# Side-chain swaps in a minibinder against a Lichtheimia thioesterase domain

A lysine sits one residue from the end of our target's chain, offering both a positive charge to pair with and a long hydrocarbon stem to lean on. The target is a thioesterase domain-containing protein from Lichtheimia, and a 90-residue helical minibinder covers this lysine, nearby loops and a stretch of sheet. All structures and binding changes here are computed predictions, unconfirmed by measurement.

Target sequence: MKIDPGVLEDQPKLKEMLDQFVGCRDDRSSWEYSLYPSLTLKHASSTKLVWEFNVEKQHCNMTGNVHGGCVASLVDECSGFAAFTHQGRNQWKNFGVSVNISASYLRGIPGGETARVEVTTERVGKTLANFYVKIFDAKDRLCYTGNHTVFCTDPKI

Starting binder: GREFSEDSREVLGRVARYLYDDSDEDREELLRAIADRFPGVSAEEIVDAADLALLAVVQADIRAGRPIPQSVEERKDELVDAFVAALEAQ

The binder's first helix ends against target K126 and T127, and the following loop meets target R89 and N90. Helix 3 runs from the target's tail, K156 and I157, across its strands. Each trial makes swaps in the parent, the best design so far.

## Trial 1: D24K + D51E

Binder D24, in the loop, grazes target R89. D51, on helix 3, salt-bridges to target K156, hydrogen-bonds to T127 and touches F151. Following these swaps, the binder is predicted to bind more strongly, and it becomes the parent.

E51 keeps the same partners, while K24 rests against R89 despite their like charges. Glutamate's extra reach may suit the site, though neither swap is tested alone.

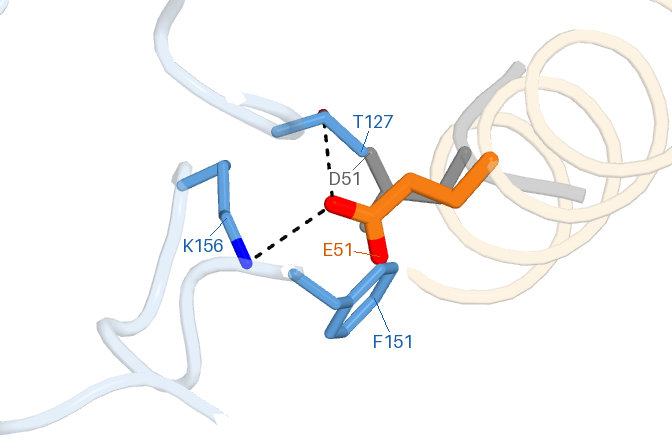
D51E beside target T127, F151 and K156, with the old side chain gray, the new one orange and target residues blue. Here and below, any dashes link polar atoms that lie close in one sampled model; the text goes by what most predictions agree on, which may be fewer bonds.

## Trial 2: E3R + V47I + F83L

V47, on helix 3, leans on target I157, while binder E3 and F83 make no lasting target contact. It would seem that these swaps leave predicted affinity about where it was, so the parent stays.

I47 still meets I157, and the other two remain off the interface.

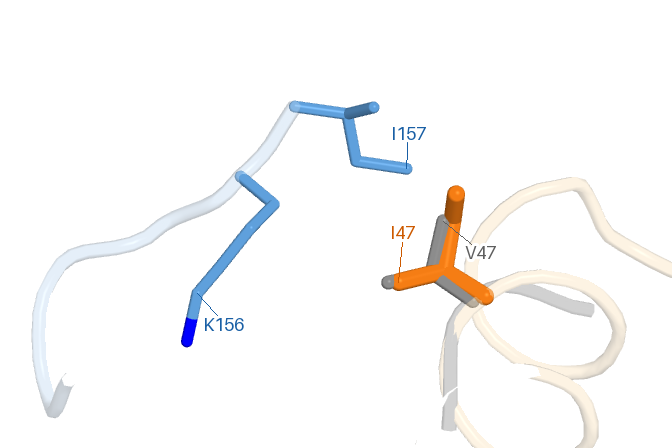
V47I beside target K156 and I157.

## Trial 3: Y18F + V47A + P67V

Y18, on helix 1, lies against target K126 and hydrogen-bonds to the K156 backbone. Binder V47 touches target I157, and P67 has no steady partner. The predicted verdict: strongly affinity-reducing.

F18 lacks the hydroxyl for that hydrogen bond, and A47 hardly reaches I157. Binder L19 and D21 also lose backbone bonds to target K126 and N90. Either trimmed side chain could be responsible.

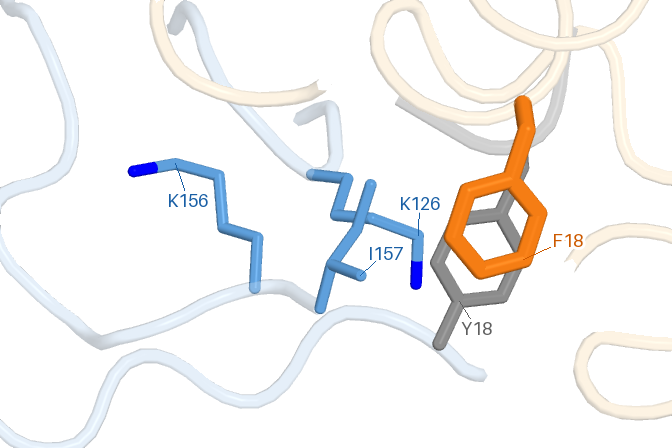
Y18F beside target K126, K156 and I157.

## Trial 4: Y18W + I68V

Binder Y18 spans target K126 and K156, and loop residue I68 rests on target N130. Following these swaps, modelled binding is stronger, and both carry forward.

W18 lies against both lysines, and V68 keeps the N130 contact. The broad indole may cover the lysine stems well enough to make up for the lost hydroxyl.

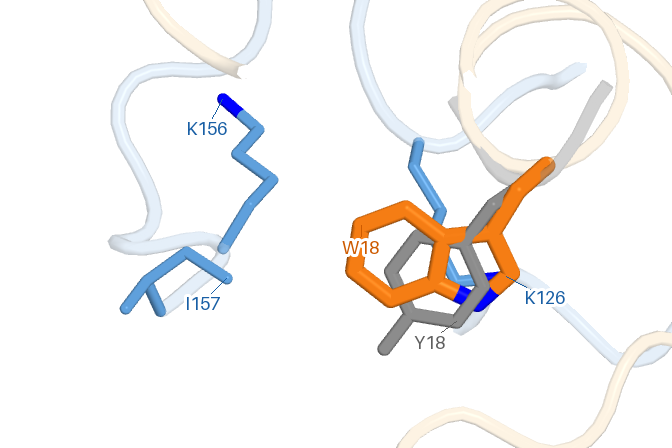
Y18W beside target K126, K156 and I157.

## Trial 5: K24N + I62M

Binder K24 touches target R89, and I62, on helix 3, touches target N100. These swaps appear to leave computed affinity lower.

Both contacts survive and the like-charge pairing disappears, so the contacts do not explain the drop.

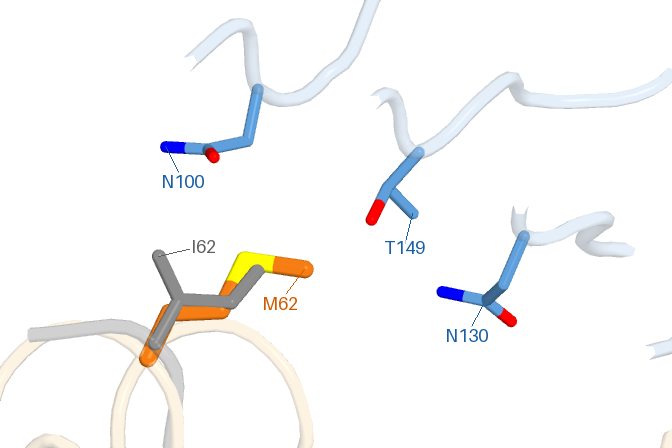
I62M beside target N100, N130 and T149.

## Trial 6: A16L + V47I + I62F

A16, on helix 1, has no steady target contact, while V47 and I62 meet target I157 and N100. The prediction for this trio: affinity-enhancing. It becomes the parent.

F62 covers both N100 and S102, and binder Q59 trades contact with target V99 for a hydrogen bond to N100. I47 stays on I157. The ring's wider footprint is a plausible cause, though L16 could help indirectly.

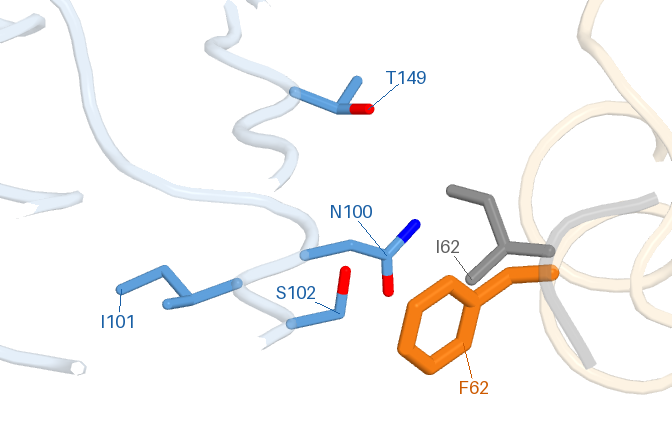
I62F beside target N100, I101, S102 and T149.

## Trial 7: K24D + E51D + F62I

Three binder positions return to their starting residues. K24 touches target R89, E51 bridges to K156, and F62 covers N100 and S102. After the reversal, the binder is expected to bind more weakly.

D51 keeps the salt bridge but no longer nestles against K156, and I62 shifts to target N147. Binder Q59 loses its hydrogen bond. Shorter reach at 51 and 62 may be the cost.

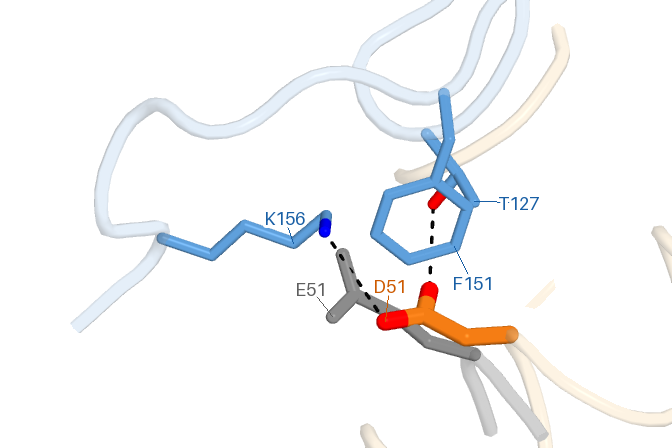
E51D beside target T127, F151 and K156.

## Trial 8: K24H + L55F

Binder K24 lies by target R89, and L55, on helix 3, sits on target V99 and F151. It would seem that this pair leaves predicted affinity far lower.

H24 gains a hydrogen bond to R89, but F55 loses F151, and binder E51, Q59 and F62 each give up a contact. The bulky ring may unseat helix 3.

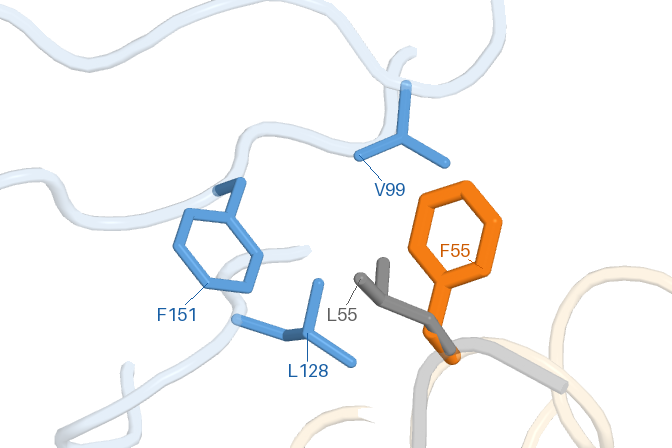
L55F beside target V99, L128 and F151.

## Trial 9: D21Y + I47L + E51K

Binder D21 bonds through its backbone to target N90, I47 touches I157, and E51 pairs with K156. The computed verdict: sharply affinity-reducing.

No reliable bound arrangement emerges, so new contacts cannot be read. Repulsion between binder K51 and target K156 is a reasonable suspect.

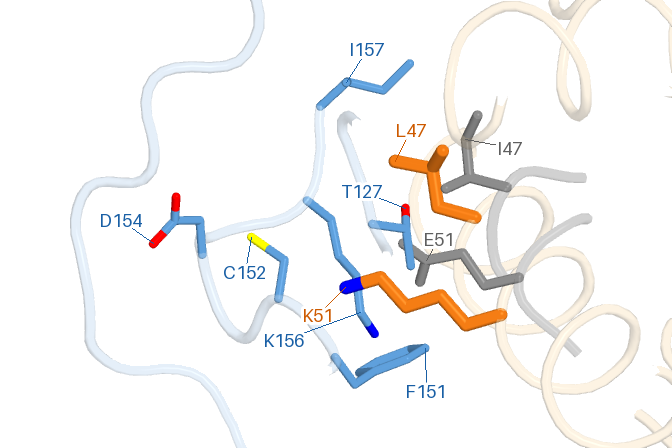
E51K and I47L beside target T127, F151, K156 and I157.

## Trial 10: W18E + L19Q + E51L

All three binder residues touch target K156, and L19 also pairs backbone to backbone with target K126 and T127. Following these swaps, predicted binding is far weaker.

The binder's placement becomes uncertain. Removing both the nonpolar cover and the charge partner of K156 probably undermines this patch.

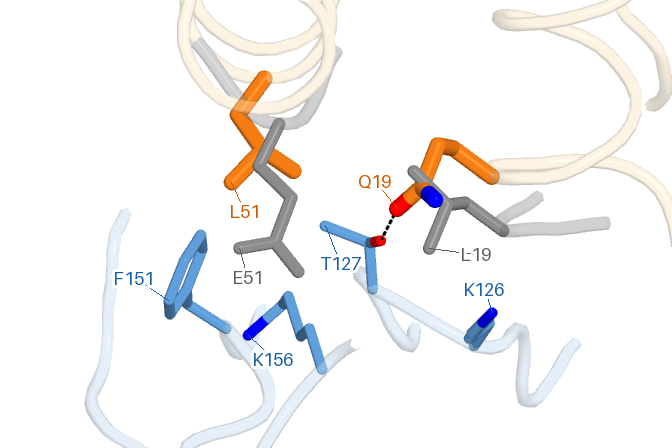
E51L and L19Q beside target K126, T127, F151 and K156.

## Trial 11: L19V + I47P

Binder L19 and I47 rest on target K156 and I157, respectively. The swaps appear to leave modelled affinity much lower.

The complex cannot be modelled with confidence. Proline disrupts helices and valine favors them less than leucine does, so the binder's own shape may suffer.

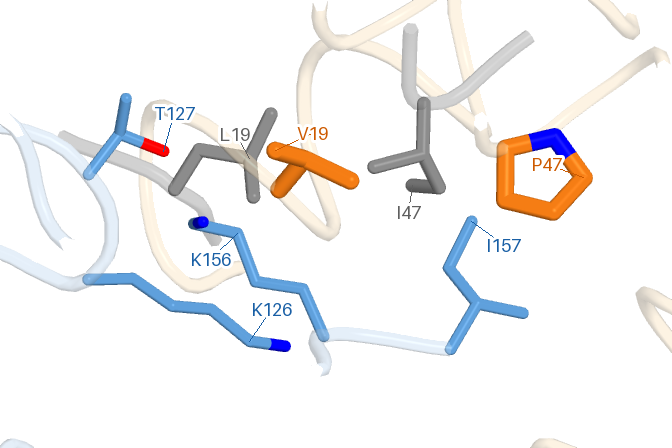
L19V and I47P beside target K126, T127, K156 and I157.

## Trial 12: L55I + V58I

Binder L55 contacts target V99 and F151, while V58 skims target N100, L128 and T149. The predicted effect: strongly affinity-reducing.

I55 keeps F151 but loses V99, and I58 still only skims the surface. Leucine may have the shape to span both nonpolar partners, which neither isoleucine nor phenylalanine manages.

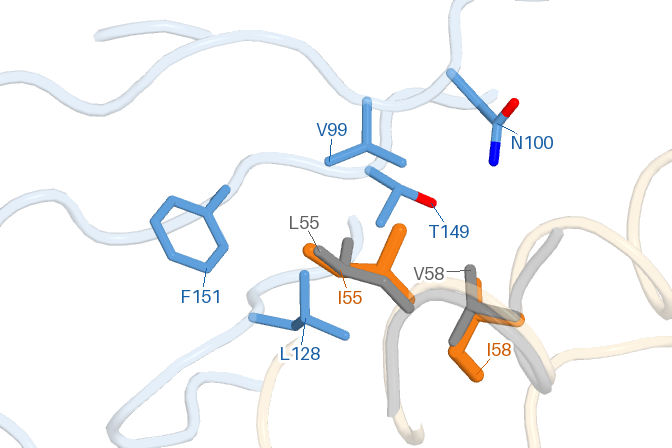
L55I and V58I beside target V99, N100, L128, T149 and F151.

## Trial 13: L19D + K24Q + E44L

Binder L19 adjoins target K126, T127 and K156. K24 meets target R89, and E44, on helix 3, meets I157. With these swaps, the binder is predicted to bind far more weakly.

No dependable binding position is found. One possible cause is the cost of burying a charge where L19 sat.

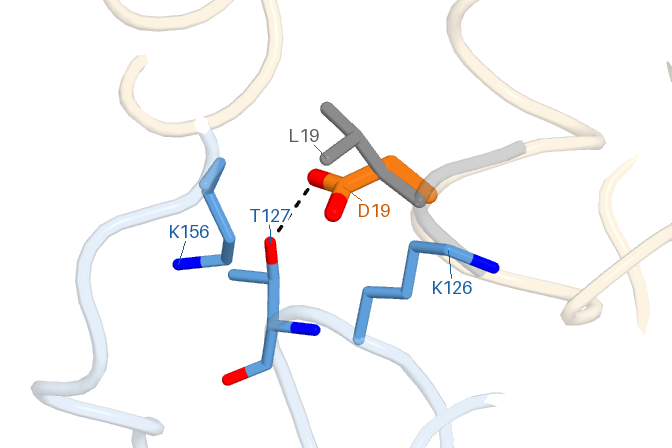
L19D beside target K126, T127 and K156.

## Trial 14: I47W + V58I

Binder I47 leans on target I157, and V58 brushes the target's strands. It would seem that the pair leaves computed affinity far lower.

How the binder sits is unresolved. Tryptophan may be too large at 47, but V58I also features in trial 12 and could share the blame.

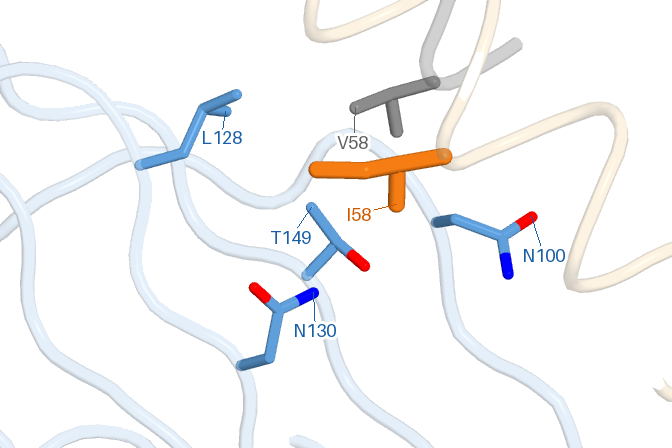
V58I beside target N100, L128, N130 and T149.

## Trial 15: S23K + E51W

Binder loop residue S23 grazes target R89, and E51 engages target T127, F151 and K156. The modelled verdict: heavily affinity-reducing.

W51 keeps F151 and bonds to the target's C152 backbone, but forfeits the K156 salt bridge and T127 hydrogen bond. K23 only brushes target R89 and K126. The lost polar links likely outweigh the gains.

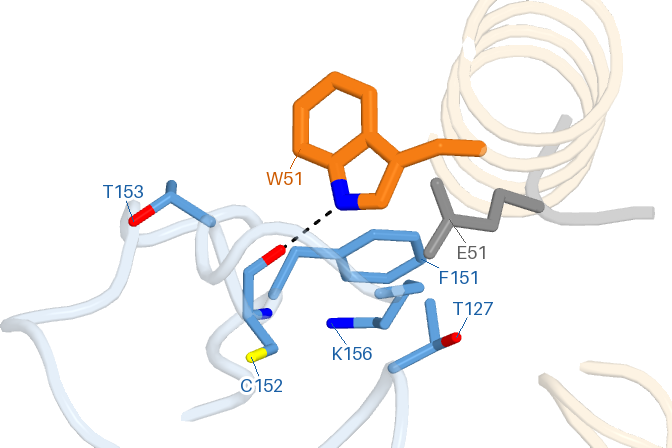
E51W beside target T127, F151, C152 and K156.

## Trial 16: D21Q + D22N + S23D

In the binder's loop, D21 bonds to target N90, D22 salt-bridges to target R89, and S23 lightly touches that arginine. Following these swaps, expected binding is much weaker.

N22 turns to N90, Q21 merely grazes target R123, and D23 forms no replacement bridge. Losing the charge pair may loosen the loop.

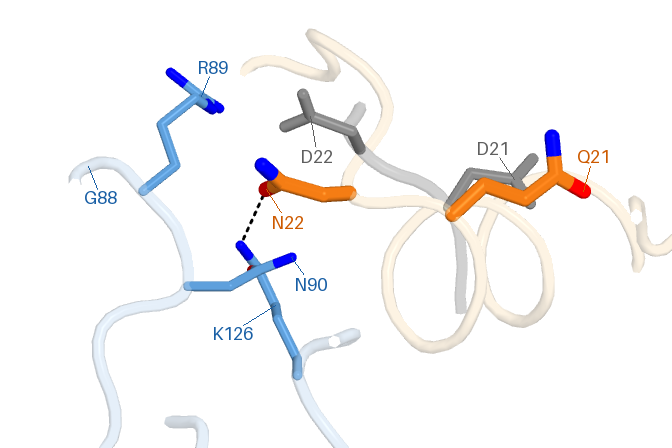
D22N and D21Q beside target G88, R89, N90 and K126.

## Trial 17: D22W + V68L

Binder D22 pairs with target R89, and V68 sits on target N130. These swaps appear to leave predicted affinity lower.

W22 spreads across target N90 to W92 and V124 to K126, while L68 makes only glancing contact with N130 and T149. The added surface apparently cannot repay the lost salt bridge and hydrogen bonds.

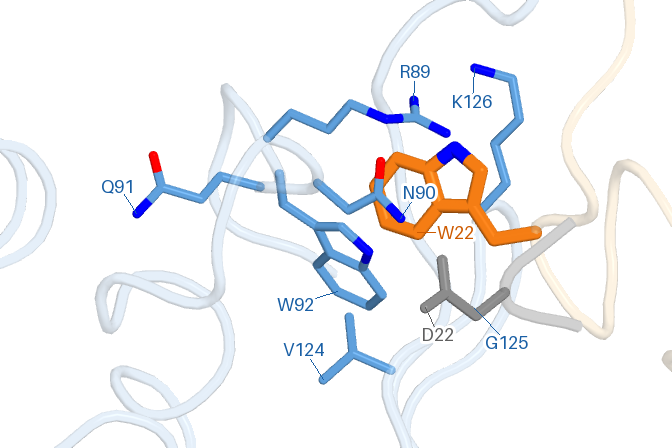
D22W beside target R89, N90, W92 and K126.

## The resulting design

The best design comes from trial 6 and carries A16L + Y18W + D24K + V47I + D51E + I62F + I68V. It is predicted to bind far more strongly than the starting binder, with a confidently modelled interface.

Final binder: GREFSEDSREVLGRVLRWLYDDSKEDREELLRAIADRFPGVSAEEIIDAAELALLAVVQADFRAGRPVPQSVEERKDELVDAFVAALEAQ

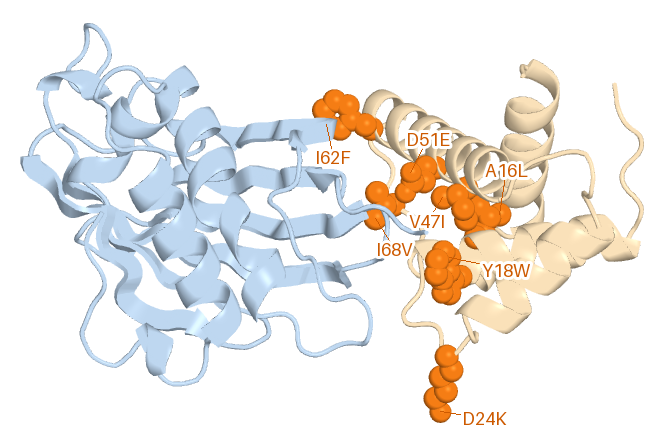
The final complex, with the target pale blue, the binder pale orange and side chains that differ from the start as orange spheres.

## What this target wants

Because the swaps come in groups, preferences at single positions are inferences. Around target K156, the predictions favor a binder with glutamate at 51 for the salt bridge, tryptophan at 18 for cover, and leucine at 19, whose backbone pairs with target K126 and T127.

Along helix 3, they favor valine or isoleucine at 47 against target I157, leucine at 55 across V99 and F151, and phenylalanine at 62 over N100 and S102. In the binder's loop, they favor aspartate at 22 facing target R89, with lysine tolerated at 24.

The predictions argue against removing the acids at 22 and 51, making 19 polar, putting proline in helix 3, or adding bulk beyond the final residues at 47, 55 and 58.